# Reshaping a nanobody against the ribonuclease P protein component

Our target was the ribonuclease P protein component: MLPAANRMRRSDEFARTFRRGTRRGTRRLVVHAATTDAGEPPRVGFVVSKAVGGAVVRNRVKRRLRAVLMHRVTDLLPGTLVVVRALPPSANATSAELERDVDGSLTSLGLRAKVVPAR

Our starting nanobody was: QVQLVESGGGMVQPGGSLRLSCAASGFTFSKSAMSWVRRAPGKGPEWVSYINKNSSWILYADSVKGRFTISRDNAKNTLYLQMNSLKPEDTALYYCARGSSTYAVRYYWGQGTQVTVSS

Co-folded model of the target and the binder:
């Protein structure tokens, strides 16, 4: 479960992420990212429109994306905002496909931890 | 080009102190929020501390509160981490990190400086 401190709830944070952020995506989803001047914990939000499917499908996609982000939020620095927007092809995606899409998008945005242990 | 060069690591006994420095170049340091991140052997990256551009907002991970102090000198483009009361679990490669100075959220990392706490 995504910790409460990392859940995006405020509409102004969603709006800031869409308006001031950069984005990278796949055919199944788009990752939007922005920074704030506040040093609050990183926050992650999800948008799954009705175009993805009915309520059962949308809830399943959202739950899968939350599970993926739960294991990535520790790689984000304070003041980072991330919104994952699901597109219609996500309705039939496996958790592994969604994981690869999110990881690739975060890497392309420069938001993956690149810290490699020195030998 | 963005460069971050950490220094000040070394070997110390438990209870000892070290002061890490991070020399920054290739960007406007005085307009950037900065963090320290560490990677212990066999572990993923762990965020340690955060400071915003004017030092008005400072955060610490619970594991280091009261022992570590982050600071910055904007005239010298340098970030600092004073580490007191060091414990063996503080053994790690310490990195200085920052996000972009604009709306892009890409993280930049130095090479890291090794801190080893052992008797």
């Amino acid at each position: 479960m995504l910790p409460a401190a990392n859940r995006m709830r405020r509409s102004d944070e969603f709006a800031r992420t869409f308006r001031r952020g950069t984005r990278r995506g796949t055919r199944r989803l788009v990752v939007h990212a922005a920074t704030t001047d506040a040093g609050e914990p990183p926050r992650v939000g999800f948008v799954v429109s009705k175009a993805v499917g009915g309520a059962v499908v949308r809830n399943r996609v959202k739950r899968r994306l939350r599970a993926v982000l739960m294991h990535r939020v520790t790689d984000l620095l304070p003041g980072t905002l991330v919104v994952v927007r699901a597109l219609p092809p996500s309705a039939n995606a496996t958790s592994a496909e969604l994981e690869r899409d999110v990881d690739g998008s975060l890497t392309s945005l420069g938001l993956r931890a690149k810290v490699v242990p020195a030998r | 080009q963005v460069q971050l060069v950490e220094s000040g690591g070394g070997m110390v006994q438990p209870g000892g102190s070290l002061r890490l420095s991070c020399a920054a170049s290739g960007f406007t340091f005085s307009k950037s929020a900065m963090s320290w991140v560490r990677r212990a052997p066999g572990k993923g990256p762990e965020w340690v501390s955060y400071i915003n551009k004017n030092s008005s907002w400072i955060l610490y991970a619970d594991s280091v509160k009261g022992r570590f102090t982050i600071s910055r000198d904007n005239a010298k483009n340098t970030l600092y981490l004073q580490m007191n009361s060091l414990k063996p679990e503080d053994t790690a490669l310490y990195y200085c990190a920052r996000g972009s100075s604009t709306y892009a959220v890409r993280y930049y990392w130095g090479q890291g400086t090794q801190v080893t706490v052992s008797s």

The site lay mainly on target loops around Gly39, Leu77 and Leu111, with neighbouring strands. The nanobody met it with CDR2, CDR3 and several framework residues. Numbering runs sequentially along each chain and follows no antibody scheme.

All structures and binding outcomes here were computed, not measured. We compared each design with the best one so far, which we call the reference.

## Tyr107Asp

The Tyr107Asp design was predicted to bind far less tightly than the starting reference. In CDR3, Tyr107 had rested against target Leu76, Leu77 and Leu111, with hydrogen bonds to Thr80 and the backbones of Leu77 and Gly110. Aspartate gave no reliable pose, plausibly because a short, charged group suits that greasy patch poorly.

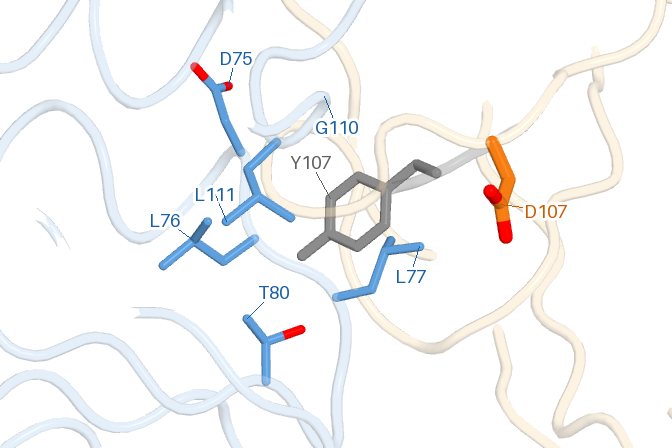
Tyr107Asp overlaid on the earlier pose near target Leu77 and Leu111, with the old side chain gray, the new orange and target residues blue. In every panel, a dashed line is a polar contact in that particular model; a bond that most other predictions lack is treated as absent in the text.

## Trp57Val/Gly99Gln

Predicted binding by Trp57Val/Gly99Gln surpassed that of the reference, and both mutations were carried forward. In CDR2, valine gave up most of tryptophan's packing on target Ala38 and Gly39. In CDR3, where glycine had made no lasting contact, Gln99 reached target Leu77 and hydrogen-bonded to Thr80 and the Pro78 backbone. That gain may explain the result, although neither mutation was tested alone.

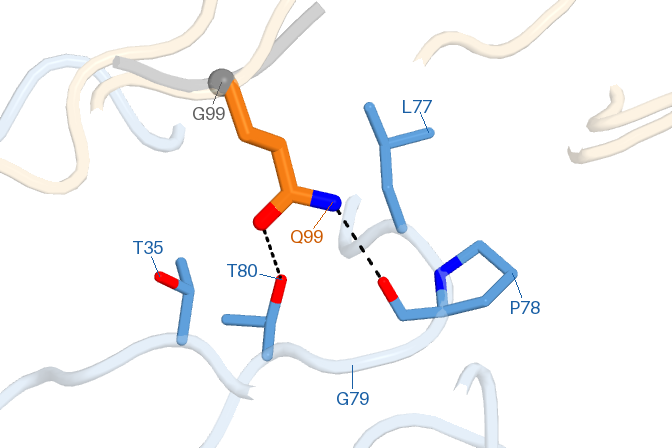
Gly99Gln beside target Leu77, Pro78 and Thr80.

## Tyr50Asn/Asn52Tyr

With Tyr50Asn/Asn52Tyr, the nanobody became a far weaker predicted binder. In CDR2, Tyr50 had lain against target Gly39 and Pro78, while Asn52 grazed target Asp37. The swapped design could not be placed reliably, suggesting that a ring at 52 was no substitute for one at 50.

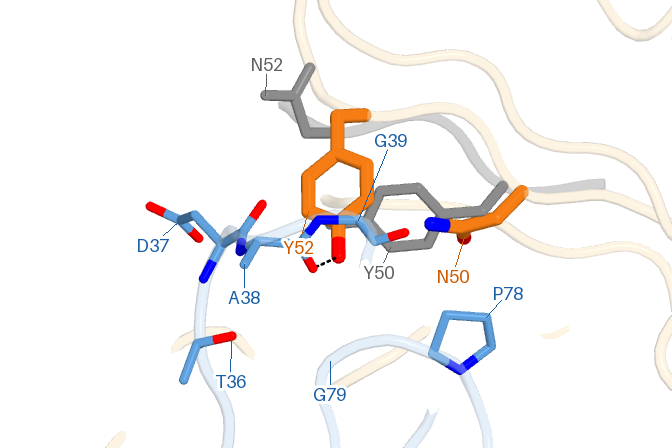
Tyr50Asn/Asn52Tyr near target Asp37, Gly39 and Pro78.

## Ala104Asn/Tyr107Asp

For Ala104Asn/Tyr107Asp, the modelled interface bound far worse, and its geometry was uncertain. Ala104 in CDR3 had only brushed target Thr22. Removing Tyr107 from the target's leucines had already been costly alone, so it probably accounted for this result too.

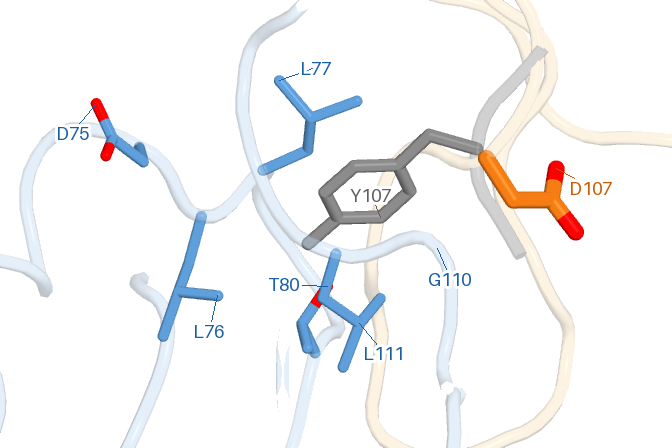
Tyr107Asp overlaid on the earlier pose, among target Leu76, Leu77 and Leu111.

## Ser35Tyr/Tyr107Leu

The Ser35Tyr/Tyr107Leu design was predicted to bind far less tightly than the reference, and no dependable pose emerged. Leucine kept position 107 hydrophobic but lacked tyrosine's ring and hydroxyl. In CDR1, tyrosine added bulk where Ser35 had just reached target Pro78. Either could have hurt.

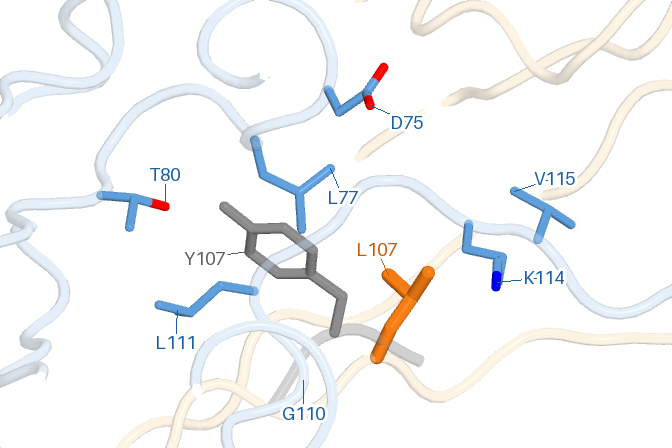
Tyr107Leu near target Leu77, Thr80 and Leu111.

## Tyr50Pro/Ser100Lys/Tyr107Met

Computed binding by Tyr50Pro/Ser100Lys/Tyr107Met fell far behind the reference. Two well-packed tyrosines went at once, and a charge arrived in CDR3 where Ser100 had skimmed target Thr35. Without a trustworthy pose, the lost rings were only the likeliest explanation.

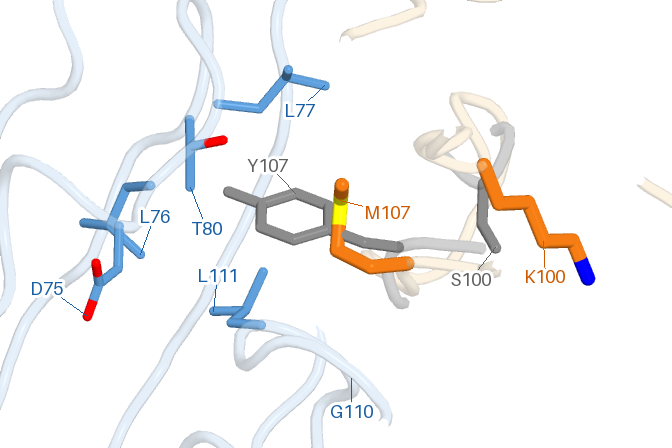
Tyr107Met and Ser100Lys, with target Leu76, Leu77 and Leu111.

## Ala97Phe/Gln99Phe

Once Ala97Phe/Gln99Phe was introduced, predicted binding became far weaker. Both CDR3 positions had sat beside target Leu77, with Ala97 scarcely touching it. The new pose was unresolved, but two rings may have crowded this space, and phenylalanine could not supply glutamine's side-chain hydrogen bonds.

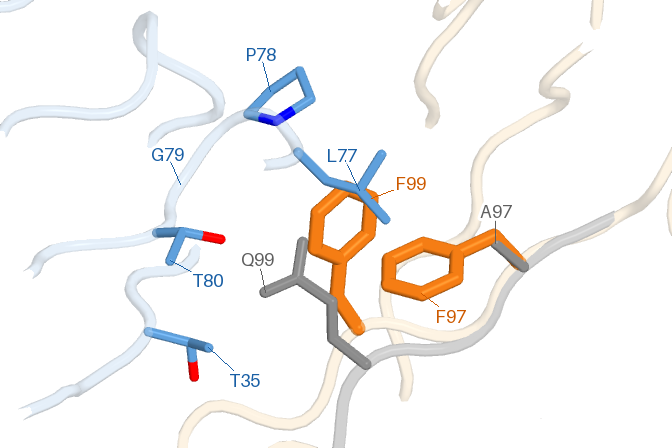
Ala97Phe/Gln99Phe overlaid on the earlier pose, near target Leu77, Pro78 and Thr80.

## Lys53Ser

For Lys53Ser, the modelled interface bound about as well as before, so the reference stayed. This CDR2 position exchanged a salt bridge to target Asp37 for hydrogen bonds from serine's backbone and side chain to the same residue, apparently an even trade.

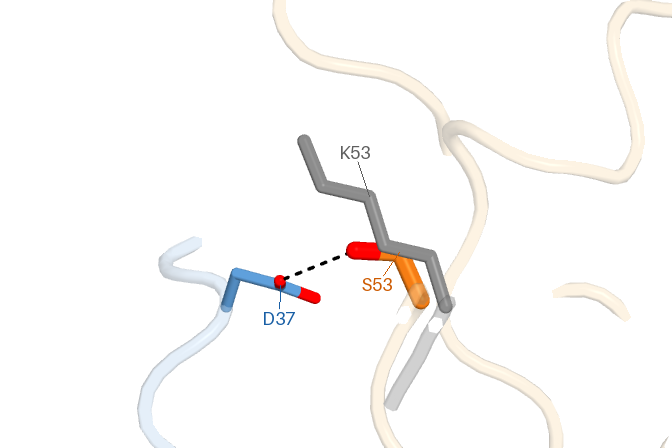
Lys53Ser beside target Asp37.

## Ser35Phe/Gln99Leu/Tyr108Ile

The Ser35Phe/Gln99Leu/Tyr108Ile design was predicted to bind less tightly than the reference. Phe35 gained packing on target Leu77 and Pro78, and Leu99 settled against target Thr35 and Gly79. However, glutamine's hydrogen bonds disappeared and binder Tyr50 lost target Pro78, which perhaps outweighed those gains. CDR3 position 108 had no steady contact either way.

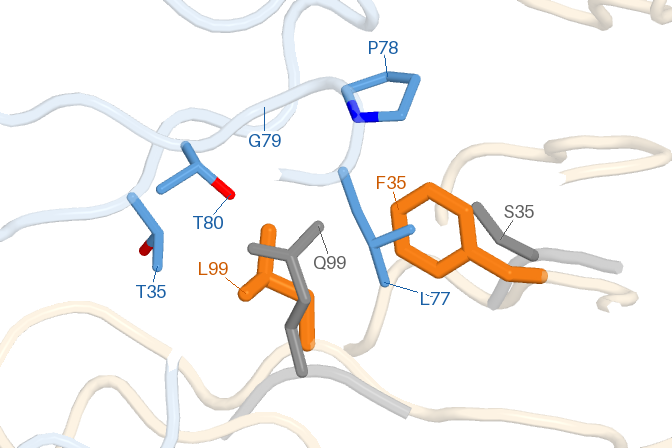
Ser35Phe and Gln99Leu near target Thr35, Leu77 and Pro78.

## Ala104Tyr

Predicted binding by Ala104Tyr resembled that of the reference, which was retained. Alanine had hardly reached target Thr22, and tyrosine found no lasting partner, so the extra bulk seemed to offer nothing.

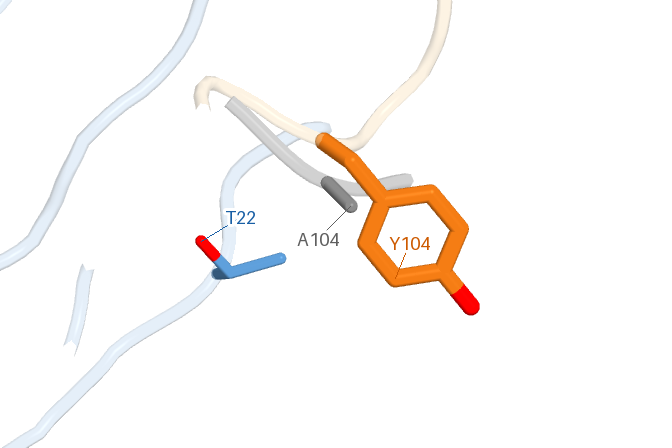
Ala104Tyr with target Thr22.

## Tyr103Arg/Val105Ile/Tyr107Gly

With Tyr103Arg/Val105Ile/Tyr107Gly in CDR3, the nanobody became a far weaker predicted binder, with no reliable placement. Tyr103 had merely grazed target Thr22, whereas Val105 had nestled against target Ala33, Ala34, Thr35 and Leu111. Deleting the Tyr107 side chain probably mattered most, though these effects were not separated.

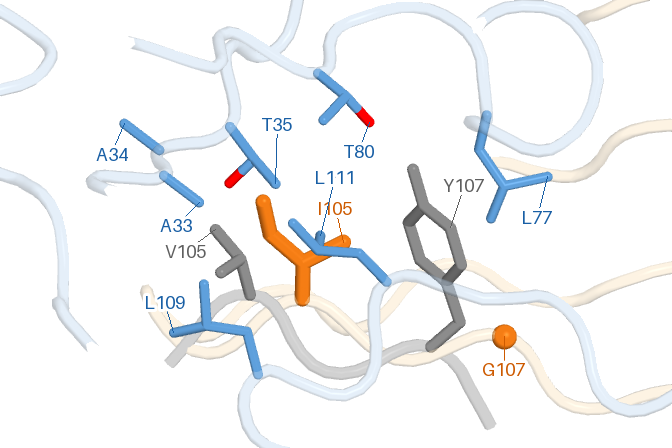
Val105Ile and Tyr107Gly near target Ala33, Leu77 and Leu111.

## Tyr50Asn/Leu59Tyr/Tyr103Lys

For Tyr50Asn/Leu59Tyr/Tyr103Lys, the modelled interface bound far worse. Asn50 kept target Pro78 but lost Gly39. Tyr59 in CDR2 kept target Gly39 and added Pro41, while position 103 stayed marginal. Binder Arg106 also lost its hydrogen bond to the target Ser108 backbone, suggesting a disturbance beyond the mutated positions.

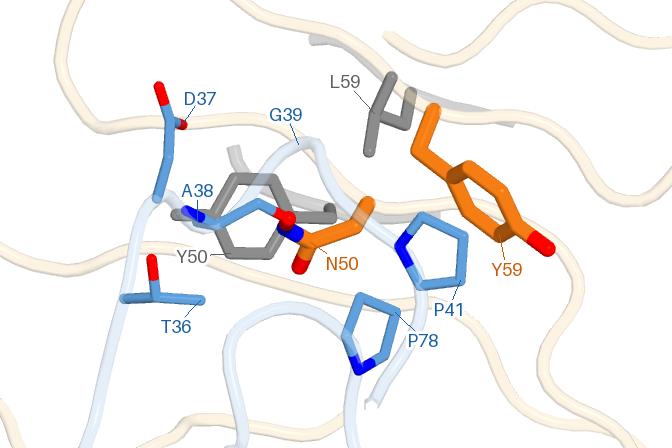
Tyr50Asn and Leu59Tyr near target Gly39, Pro41 and Pro78.

## Ser35Gly/Ala104Ser/Tyr108His

The Ser35Gly/Ala104Ser/Tyr108His design was predicted to bind far less tightly than the reference. Only faint contacts with target Pro78 and Thr22 vanished, position 108 remained unengaged, and binder Val57 even gained packing on target Gly39. The contacts did not explain this drop.

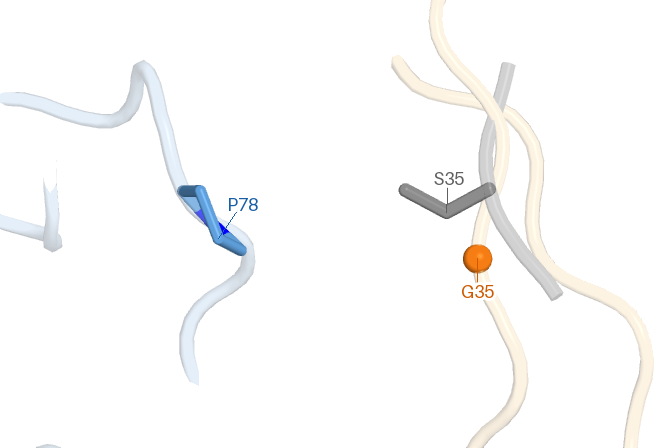
Ser35Gly with target Pro78.

## Ser100Gly

Predicted binding by Ser100Gly exceeded that of the reference, and this design took its place. Both residues only brushed target Thr35. Elsewhere, framework Tyr95 gained packing on target Lys114, while binder Val105 lost target Thr35. Glycine's backbone freedom may have let CDR3 settle more comfortably.

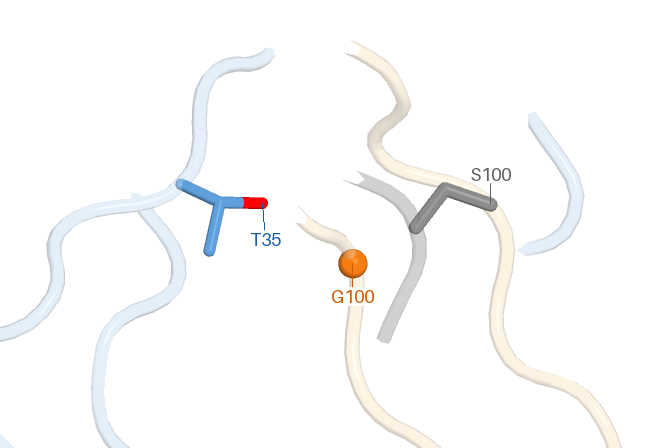
Ser100Gly beside target Thr35.

## Tyr50Val/Ser101Gln

Once Tyr50Val/Ser101Gln was introduced, predicted binding weakened. Val50 held target Pro78 but seemed too short to span to Gly39, and CDR3 position 101 still only skimmed target Thr35. Binder Val105 regained that threonine, but framework Tyr95 and Trp109 both lost target Lys114.

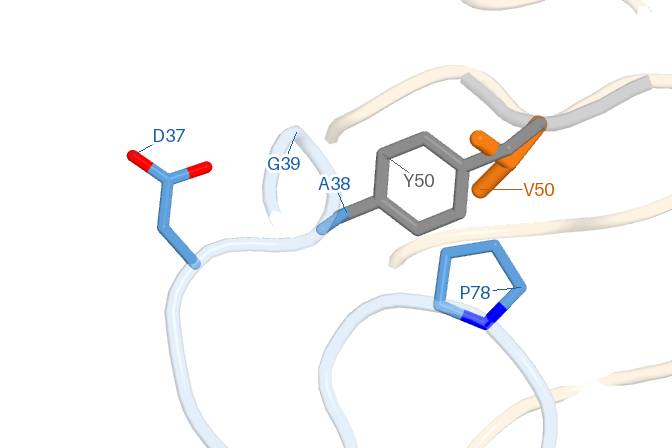
Tyr50Val near target Gly39 and Pro78.

## Gln99Trp

For Gln99Trp, the modelled interface bound far worse. Tryptophan lay against target Leu77 and Pro78 but lost glutamine's hydrogen bond to the Pro78 backbone. Binder Tyr50 traded target Pro78 for a hydrogen bond to the Asp37 backbone, binder Tyr95 lost target Lys114, and binder Val105 regained target Thr35. This single mutation suggested that a bulky ring could not replace the slender amide.

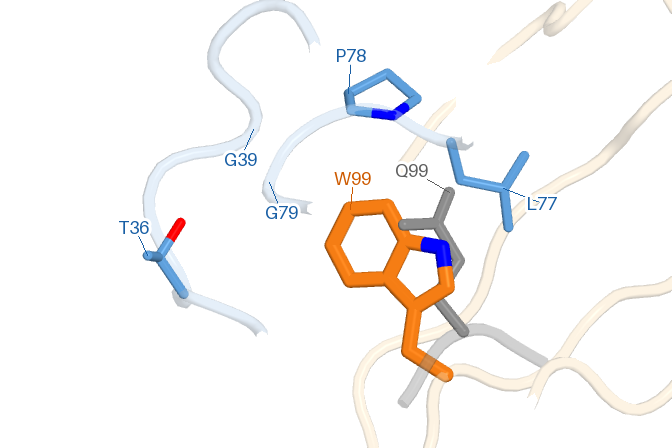
Gln99Trp beside target Leu77 and Pro78.

## Val57Leu/Gln99Arg

The Val57Leu/Gln99Arg design was predicted to bind far less tightly than the reference. Position 57 stayed at the fringe of target Ala38 and Gly39. Arg99 left target Leu77 for Thr35 and hydrogen-bonded to the Thr36 and Pro78 backbones. Hydrogen bonding alone therefore seemed insufficient, perhaps because of the lost leucine contact or the added charge.

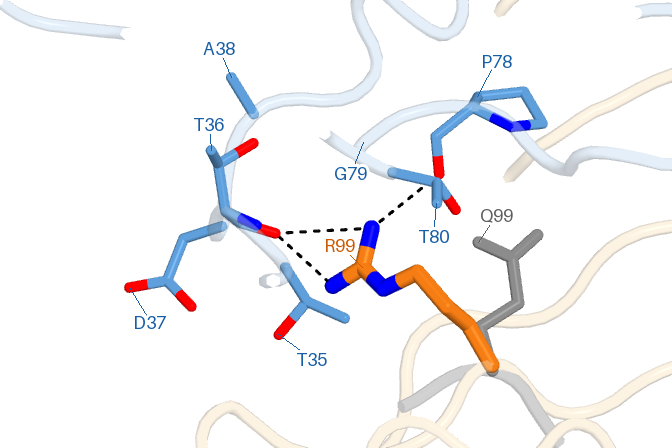
Gln99Arg near target Thr35, Thr36 and Pro78.

## Lys53Ser/Thr102Ser/Ala104Asn

Predicted binding by Lys53Ser/Thr102Ser/Ala104Asn surpassed that of the reference, and all three mutations were kept. Lys53 had no steady partner in that reference, whereas Ser53 hydrogen-bonded to target Asp37 through backbone and side chain. In CDR3, Thr102 had grazed target Arg20 and Asp37; its replacement packed against Arg20 and hydrogen-bonded to the target Thr35 backbone. Asn104 made no lasting contact.

Binder Asn52 also engaged target Asp37, and binder Val57 met target Ala38. This polar network and its nearby packing plausibly helped, but no single mutation could take the credit.

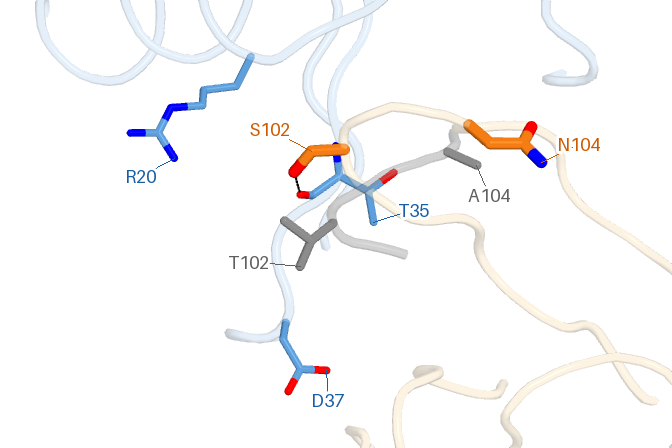
Thr102Ser and Ala104Asn with target Arg20, Thr35 and Asp37.

## What this target wants from a binder

The best design overall carried Lys53Ser/Trp57Val/Gly99Gln/Ser100Gly/Thr102Ser/Ala104Asn. It was predicted to bind far better than the start, with a confidently modelled interface.

Its sequence was: QVQLVESGGGMVQPGGSLRLSCAASGFTFSKSAMSWVRRAPGKGPEWVSYINSNSSVILYADSVKGRFTISRDNAKNTLYLQMNSLKPEDTALYYCARQGSSYNVRYYWGQGTQVTVSS

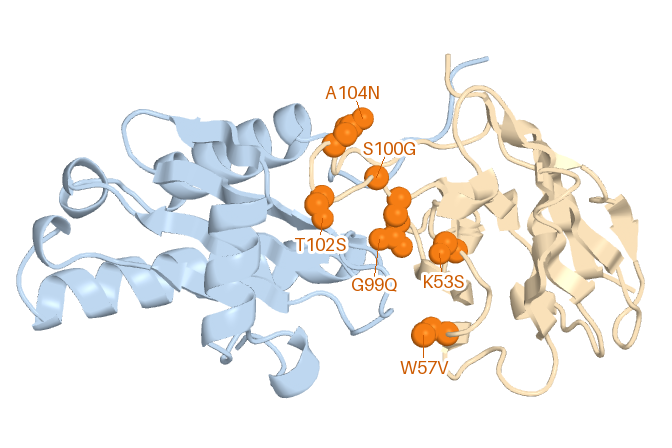
The whole final complex, with the target pale blue, the binder pale orange and side chains that differ from the start as orange spheres.

So what did the predictions favor? At the core, they favored side chains that combined packing with hydrogen bonds: Tyr107 on target Leu76, Leu77 and Leu111, Tyr50 across target Gly39 and Pro78, and Gln99 between target Leu77 and the Pro78 backbone. Every design that replaced one of these fared worse, although Tyr50 was never mutated alone.

Around them, the binder's Val105 supplied compact hydrophobic packing and Arg106 bonded to the target backbone. Framework Trp47 rested on target Pro78, while framework Arg39, Pro45, Tyr95 and Trp109 met target Ala113 and Lys114. Toward the edges, the predictions favored small residues: glycine at 100 and, as part of a combined change, serines at 53 and 102 facing target Asp37 and Thr35.

They offered no reward for bulk at 104, and they argued against removing either core tyrosine or putting aromatic, purely hydrophobic or positively charged side chains at 99. Above all, they favored a binder that covered the target's hydrophobic patches while hydrogen-bonding to its exposed loop backbone.